# Fitting an antibody to a bacterial helix-turn-helix protein

The target, a bacterial helix-turn-helix protein, poses a mixed chemical problem. Its site sets a loop bearing proline and tyrosine rings beside a stretch rich in acidic side chains. A binder, here an antibody Fv, has to cover nonpolar surface while giving new partners to any polar groups it takes away from water.

Target sequence: MLISHIGDLIKKSPYKREYIQDYMGVSRNTLSSWCSGKHSPKMEDAHKLADLLEVSIDDLYTYKREE

Starting antibody: VH: QVQLVQSGAEVKKPGASVKVSCKASGYTFTNYRIHWVRQAPGQGLEWMGRISPDPGYTKYAPRLQDRVTMTRDTSTSTVYMELSSLRSEDTAVYYCARNELFEGLAYWGQGTTVTVSS VL: DVVMTQSPLSLPVTLGQPASISCKSSQSLDEYLNYPPVHWFQQRPGQSPRRLIYKVSERASGVPDRFSGSGSGTDFTLKISRVEAEDVGVYYCMQAGPDPSTFGQGTRLEIK

Structure prediction before any mutation:
């Protein structure tokens, strides 16, 4: 399963969530779903978000093998 | 520990290009942005741009975007900055620096002097 | 572009006395940001820049506690409580919020 780190990364960044919503062109609900891991961004949005948050795309999620 | 080691000094004529390298060690290369900053003699610092080594995304200062190209080689943990159509005003020391997740530029290379003279 | 304006540009100080350097941004950094990504660097003669303060007020590792930073909005300040001979150099503020990142012009600190 994928564990989202997007919420924590946004919290560490200087950006207000409204700024990120406008920058990404997404709704509040879409951004919240990325933070919780309920939904994930498509690859283009993932790269754009990783660049804004100054991390690699691999930092947005951790894959945890299920038993 | 974290080190950024840059290529040696260059002397160029106006209209030529220069490519400066910055070899990173002591950390996971793809996890951090590298910024380039230059300093003309007796002058202050000028931000030139940044590169995200994976997948190689770049952002350039608008003043330089027509002339600067930043690339990387992940197999050698090296970033490159190429500046074309050199002018005498491009004479400067060029620094690479590692970005620290919104905490500024903590690690700097030793600098590379580029001299542009006719 | 956000312009960072430092004052003074030249700062002669007597050893052991305090020093204060101002950096003003051309626009408020609070409008889009929860905190200003404003950083301070020291460049000793003949050396690469060195990070002193990040995120306005956080001292970098290995930086003496006589250095402190403060500010918000458009006004940011670097203070040295007691200047020592090793503090000679040029000090730069930097904003890393809106692209392009920009530096102040630098403040040259000298012992008089």
């Amino acid at each position: 399963m994928l564990i989202s780190h997007i919420g924590d990364l946004i919290k560490k960044s200087p950006y207000k969530r409204e700024y990120i919503q406008d920058y990404m062109g997404v709704s509040r609900n879409t951004l919240s779903s990325w933070c919780s891991g309920k939904h994930s961004p498509k690859m283009e949005d993932a790269h754009k978000l990783a660049d804004l948050l100054e991390v690699s795309i691999d930092d947005l999620y951790t894959y945890k093998r299920e038993e | 520990q974290v080190q950024l080691v840059q290529s040696g000094a260059e002397v160029k004529k106006p209209g030529a290009s220069v490519k400066v390298s910055c070899k990173a060690s002591g950390y996971t290369f793809t996890n951090y942005r590298i910024h380039w900053v230059r300093q003309a003699p007796g002058q202050g610092l000028e931000w030139m741009g940044r590169i995200s080594p994976d997948p190689g995304y770049t952002k350039y200062a608008p003043r330089l975007q027509d002339r600067v190209t930043m690339t990387r080689d992940t197999s050698t943990s090296t970033v490159y900055m190429e500046l074309s159509s050199l002018r005498s005003e491009d004479t400067a020391v060029y620094y690479c620096a590692r970005n620290e997740l919104f905490e500024g530029l903590a690690y700097w290379g030793q600098g590379t002097t580029v001299t542009v003279s006719s | 572009d956000v312009v960072m304006t430092q004052s003074p540009l030249s700062l002669p100080v007597t050893l052991g006395q305090p020093a204060s350097i101002s950096c003003k941004s051309s626009q408020s950094l609070d409008e889009y940001l929860n905190y200003p990504p404003v950083h301070w660097f020291q460049q000793r003669p003949g050396q690469s820049p060195r990070r002193l303060i990040y995120k306005v007020s956080e001292r970098a590792s290995g930086v003496p506690d006589r250095f402190s930073g403060s500010g918000s909005g458009t006004d940011f300040t670097l203070k040295i409580s007691r200047v020592e001979a090793e503090d000679v150099g040029v000090y730069y503020c930097m904003q890393a919020g809106p692209d392009p990142s920009t530096f102040g012009q630098g403040t040259r600190l000298e012992i008089k």

Every structure and binding outcome described here comes from computation, and none has been measured. Residues are numbered sequentially along each chain, without an antibody numbering scheme.

In the starting model, heavy-chain Arg33 and Arg50 form salt bridges with target Asp51, and heavy-chain Asn99 hydrogen-bonds to target Glu54. Light-chain CDR-L1 follows the target from Lys12 to Lys16, while heavy-chain Phe102 spans the two regions. This design is the current lead as the steps begin.

## 1. Heavy-chain p.Thr30Asp

The mutation p.Thr30Asp in CDR-H1 is expected to make little difference to binding. Threonine only grazes target Ser56, and aspartate finds no lasting partner. Light-chain Asp30 loses its backbone hydrogen bond to target Lys16 at no apparent cost. The current lead stays.

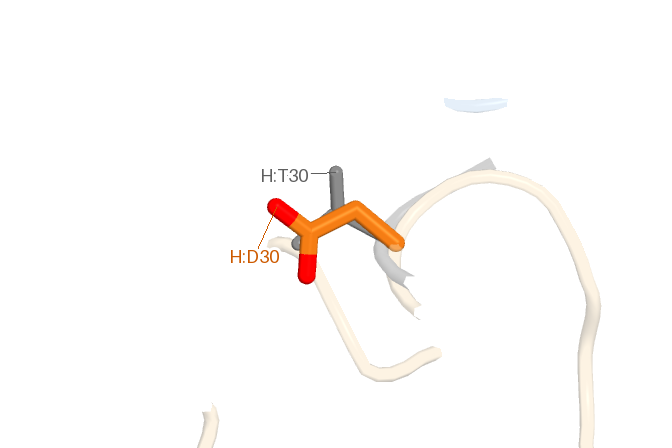
Heavy-chain p.Thr30Asp, with the old side chain gray and the new one orange; target residues, blue in other close-ups, are too distant to appear. These views use one predicted model apiece and draw its polar contacts as dashes; only those that persist from model to model count as bonds in the text.

## 2. Heavy-chain p.Thr30Asn and light-chain p.Leu33Ile

Together, heavy-chain p.Thr30Asn and light-chain p.Leu33Ile are expected to hurt, and both are dropped. In the current lead, the threonine skims target Ser56 and the leucine rests against target Pro14 and Tyr15. The variant has no reliable pose. Isoleucine branches closer to the backbone and may fit those rings less well, but the two mutations' effects cannot be separated.

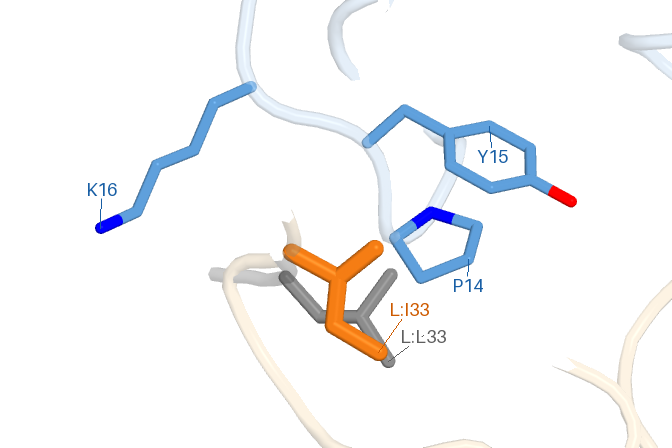
Light-chain p.Leu33Ile beside target Pro14, Tyr15 and Lys16.

## 3. Heavy-chain p.Leu101Gln

In CDR-H3, p.Leu101Gln is expected to help, and the variant becomes the current lead. Leucine simply lies against target Glu54. Glutamine keeps that contact and adds a hydrogen bond to the backbone of target Leu53, which a hydrocarbon side chain cannot offer. This bond plausibly outweighs the lost contact between light-chain Pro37 and target Pro14.

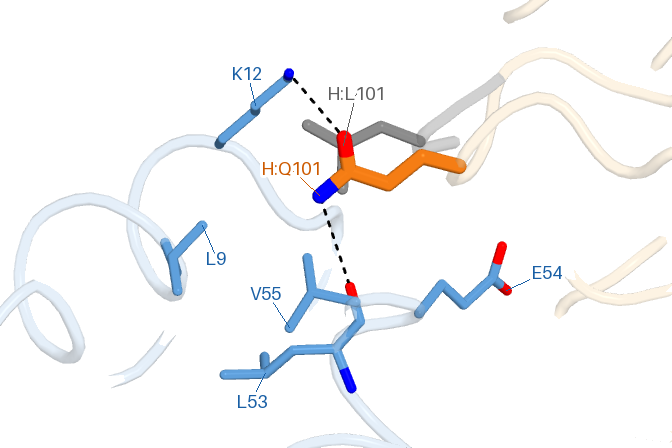
Heavy-chain p.Leu101Gln among target Leu9, Lys12, Leu53, Glu54 and Val55.

## 4. Heavy-chain p.Tyr57Phe

Predicted binding holds steady with p.Tyr57Phe in CDR-H2. Both rings lean on target Asp51, and phenylalanine also touches target His47. Elsewhere, light-chain Asn34 picks up contact with target Lys16. The tyrosine hydroxyl appears dispensable, but removing it brings no clear benefit, so tyrosine stays.

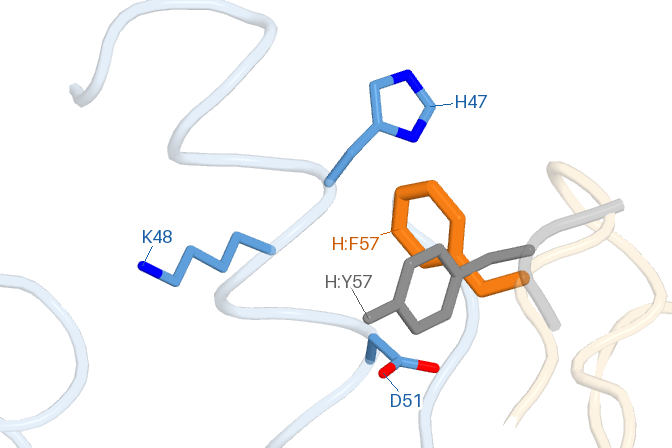
Heavy-chain p.Tyr57Phe with target His47, Lys48 and Asp51.

## 5. Heavy-chain p.Arg33Asp and p.Gln101Trp

Combining p.Arg33Asp with p.Gln101Trp is expected to hurt badly. In the current lead, the arginine binds both the carboxylate and the backbone of target Asp51, and the glutamine bonds to the backbone of target Leu53. No dependable pose emerges for the variant. Aspartate may repel the acidic patch and tryptophan may be too bulky, though neither can be blamed alone. Both are discarded.

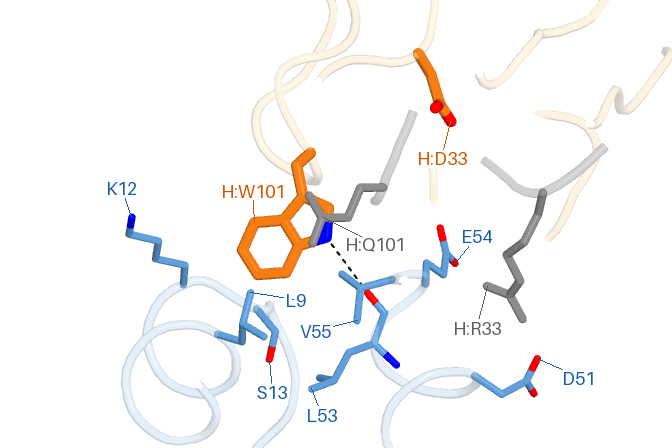
Heavy-chain p.Arg33Asp and p.Gln101Trp near target residues including Lys12, Asp51, Leu53 and Glu54.

## 6. Heavy-chain p.Pro55His and p.Phe102Glu

The pair p.Pro55His and p.Phe102Glu is expected to hurt and is not kept. Proline touches target His47, whereas histidine meets target Ser56 in a shifted pose. Phenylalanine nestles among target Ser13, Pro14, Tyr15, Leu53 and Glu54, whereas glutamate holds no stable contact.

Heavy-chain Arg50 and Lys59 gain salt bridges to target Glu54, but heavy-chain Arg33 loses its bridge to target Asp51, and hydrogen bonds from heavy-chain Asn99 and light-chain Tyr35 disappear. Removing the central ring could explain this rearrangement, although the histidine may contribute.

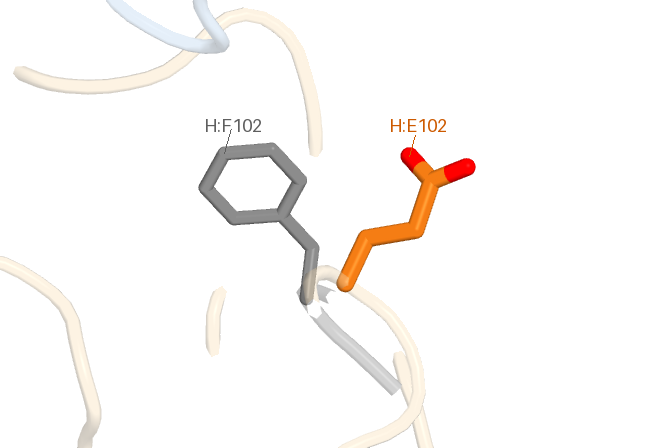
Heavy-chain p.Phe102Glu, with the old binder laid onto the new pose and no target residue near enough to draw.

## 7. Heavy-chain p.Asn31Thr

No real change is expected from p.Asn31Thr in CDR-H1. Neither short polar side chain engages the target steadily, which probably explains the tolerance. Light-chain Asn34 gains a hydrogen bond to the backbone of target Tyr15 and a contact with target Lys16, without evident benefit. The current lead is retained.

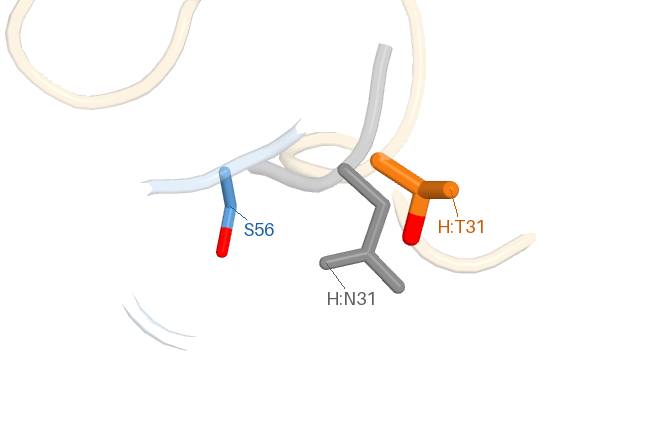
Heavy-chain p.Asn31Thr near target Ser56.

## 8. Light-chain p.Asn34Gln

In CDR-L1, p.Asn34Gln is expected to be neutral, so asparagine stays. Both residues form a backbone-to-backbone hydrogen bond with target Pro14. The longer glutamine also bonds to the backbones of target Ile10, Lys11, Ser13 and Tyr15, and lies along target Pro14 to Lys16. These contacts do not explain the flat result: a busier modelled interface is not necessarily a better one.

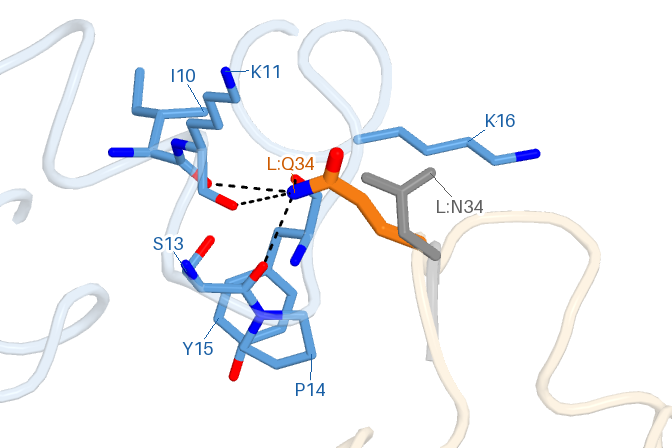
Light-chain p.Asn34Gln with target Ile10, Lys11 and Ser13 through Lys16.

## 9. Light-chain p.Leu33Ser

The mutation p.Leu33Ser is expected to hurt. Leucine covers target Pro14 and Tyr15, while the small, polar serine only brushes them and target Lys16. Lost nonpolar packing is the likely cause, and added contact between heavy-chain Arg33 and target Asp51 does not make up for it. Leucine stays.

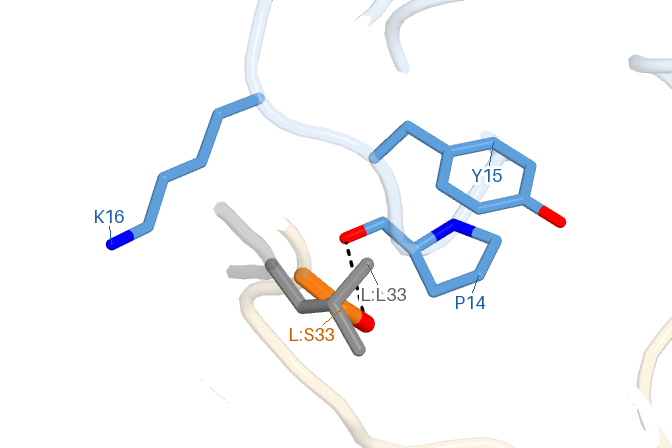
Light-chain p.Leu33Ser alongside target Pro14, Tyr15 and Lys16.

## 10. Light-chain p.Leu33Asp

At the same position, p.Leu33Asp is expected to hurt and is set aside. The variant cannot be placed with confidence, so its contacts are unknown. A carboxylate would be costly to bury against target Pro14 and Tyr15. Taken with serine, this suggests a need for a sizeable nonpolar side chain, and the paired isoleucine result leaves open whether shape matters too.

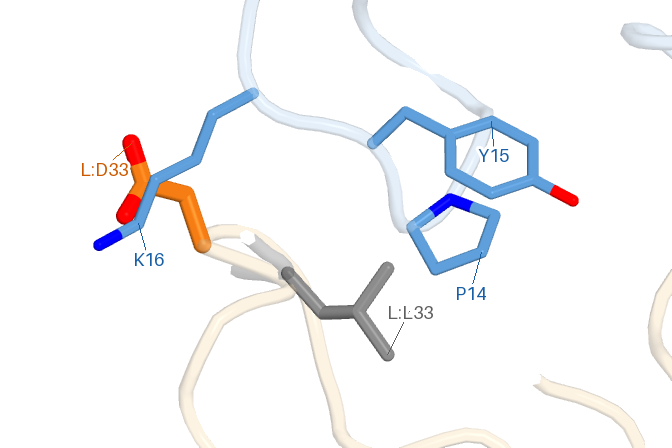
Light-chain p.Leu33Asp laid onto the earlier design's pose, with target Pro14, Tyr15 and Lys16.

## 11. Light-chain p.Gly97Met

With p.Gly97Met in CDR-L3, predicted binding is about the same. Glycine scarcely reaches target Tyr15, and methionine settles against it. The cost of ordering a flexible side chain may cancel the extra packing. The current lead keeps glycine.

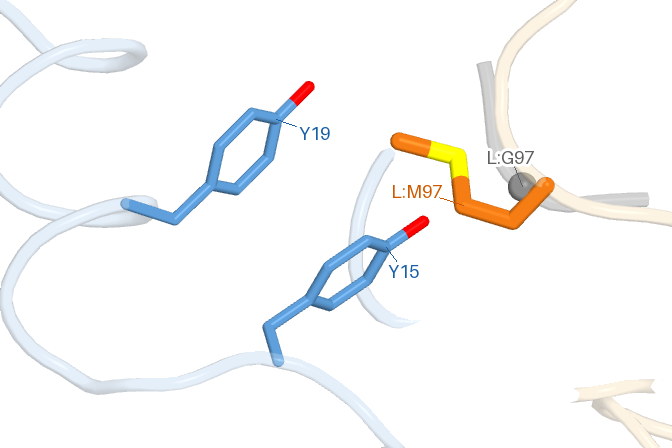
Light-chain p.Gly97Met next to target Tyr15 and Tyr19.

## 12. Heavy-chain p.Phe102Lys

The mutation p.Phe102Lys is expected to hurt severely and is rejected. Phenylalanine links the target's Pro14 loop with its Leu53 and Glu54, while the lysine variant yields no trustworthy pose. This single mutation isolates the position's importance. Since the glutamate-bearing pair also fares poorly, the position probably needs a broad nonpolar face more than a charge of either sign.

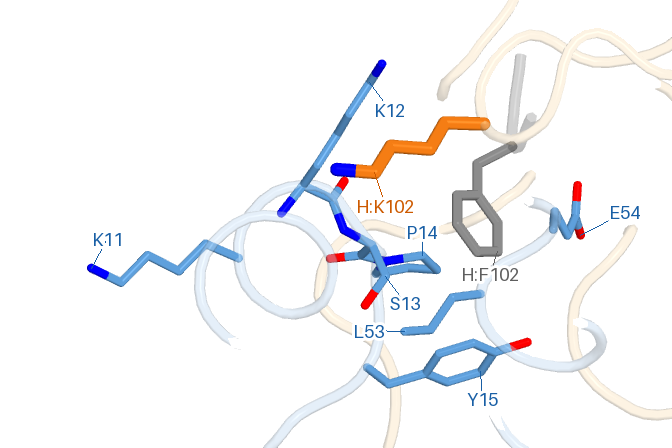
Heavy-chain p.Phe102Lys laid onto the earlier design's pose, with target Lys11 through Tyr15, Leu53 and Glu54.

## 13. Heavy-chain p.Pro55Thr

In CDR-H2, p.Pro55Thr is expected to help greatly, and it joins Gln101 in the current lead. Threonine preserves proline's contact with target His47 and also reaches target Ile57. Neighbouring heavy-chain Asp54 now touches target Ser56 and hydrogen-bonds to the backbone of target Ile57. Heavy-chain Arg50 regains a salt bridge with target Asp51, though heavy-chain Phe102 parts from target Tyr15. Releasing proline's backbone constraint may let the loop seat more closely.

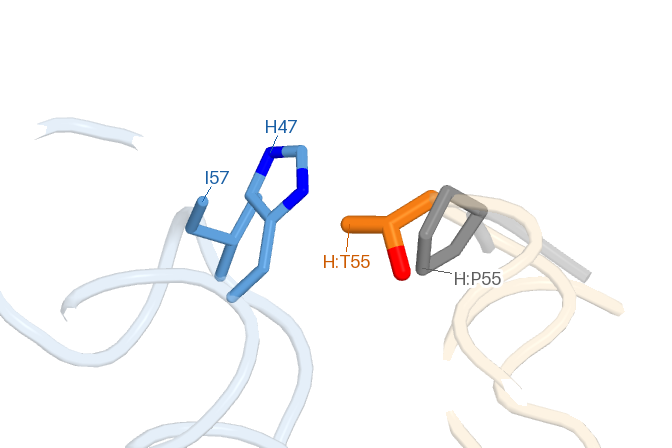
Heavy-chain p.Pro55Thr with target His47 and Ile57.

## 14. Heavy-chain p.Arg33Phe

The CDR-H1 mutation p.Arg33Phe is expected to hurt a great deal, so arginine stays. In the current lead it forms salt bridges with target Asp51 and Glu54 and bonds to the Asp51 backbone. Phenylalanine touches both residues and target Val55, but supplies neither charge nor hydrogen bond. Heavy-chain Asp54 gains a bond to target Ser56 while nearing the like-charged target Asp58. Loss of the positive charge is the likely problem, consistent with the aspartate-bearing pair in step 5.

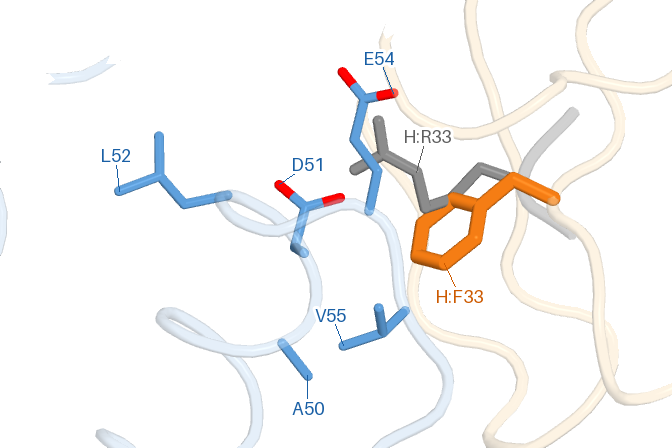
Heavy-chain p.Arg33Phe facing target Ala50, Asp51, Leu52, Glu54 and Val55.

## 15. Heavy-chain p.Asn31Lys and light-chain p.Pro100Tyr

Heavy-chain p.Asn31Lys and light-chain p.Pro100Tyr are together expected to help, and both enter the current lead. Where asparagine only skims target Ser56, lysine hydrogen-bonds to it and forms a salt bridge with target Asp59. Light-chain position 100 has no persistent contact before or after, yet nearby Pro98 now meets target Tyr15, Tyr19 and Tyr23. Light-chain Pro37 loses contact with target Pro14. The benefit could come from the new charge pair, a reshaped CDR-L3, or both.

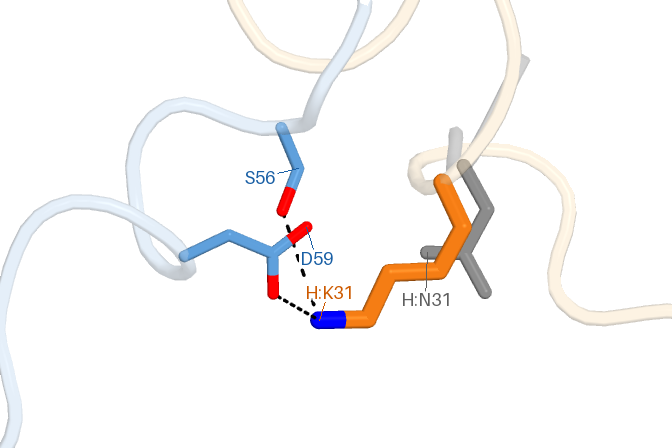
Heavy-chain p.Asn31Lys with target Ser56 and Asp59.

## The resulting design

The best design overall carries heavy-chain p.Asn31Lys, p.Pro55Thr and p.Leu101Gln with light-chain p.Pro100Tyr. Its interface is confidently modelled, and it is predicted to bind far better than the start.

Final antibody: VH: QVQLVQSGAEVKKPGASVKVSCKASGYTFTKYRIHWVRQAPGQGLEWMGRISPDTGYTKYAPRLQDRVTMTRDTSTSTVYMELSSLRSEDTAVYYCARNEQFEGLAYWGQGTTVTVSS VL: DVVMTQSPLSLPVTLGQPASISCKSSQSLDEYLNYPPVHWFQQRPGQSPRRLIYKVSERASGVPDRFSGSGSGTDFTLKISRVEAEDVGVYYCMQAGPDYSTFGQGTRLEIK

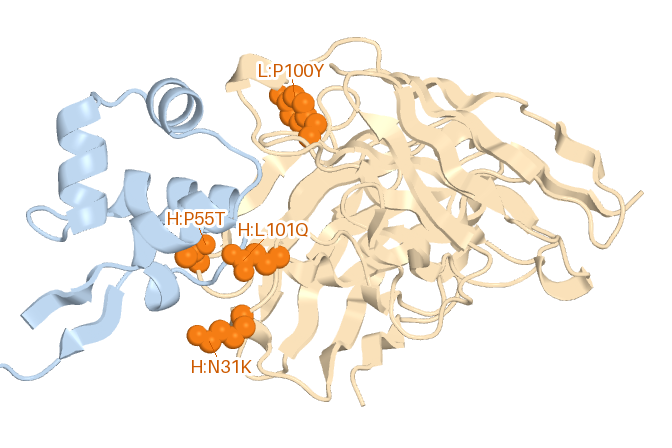
The whole final complex, with the target pale blue, the antibody pale orange and the side chains that differ from the start as orange spheres.

## What this target wants from a binder

Around target Pro14, the predictions favor nonpolar cover: an aromatic ring at heavy-chain 102 and leucine at light-chain 33, supported by backbone hydrogen bonds from CDR-L1.

Along the acidic stretch, they favor positive charges and hydrogen-bond donors. Arginine is preferred at heavy-chain 33, although in the final model it bonds to the backbone of target Val55, leaving heavy-chain Arg50 to pair with target Asp51. Glutamine at heavy-chain 101 reaches the target backbone, and threonine at heavy-chain 55 appears to bring CDR-H2 against target Ile57. Lysine at heavy-chain 31 and tyrosine at light-chain 100 are supported only as a pair.

The predictions argue against putting charged or small polar side chains in place of the nonpolar anchors, and against removing the charge at heavy-chain 33. Extra contacts alone, as at light-chain 34 and 97, are not enough to improve expected binding.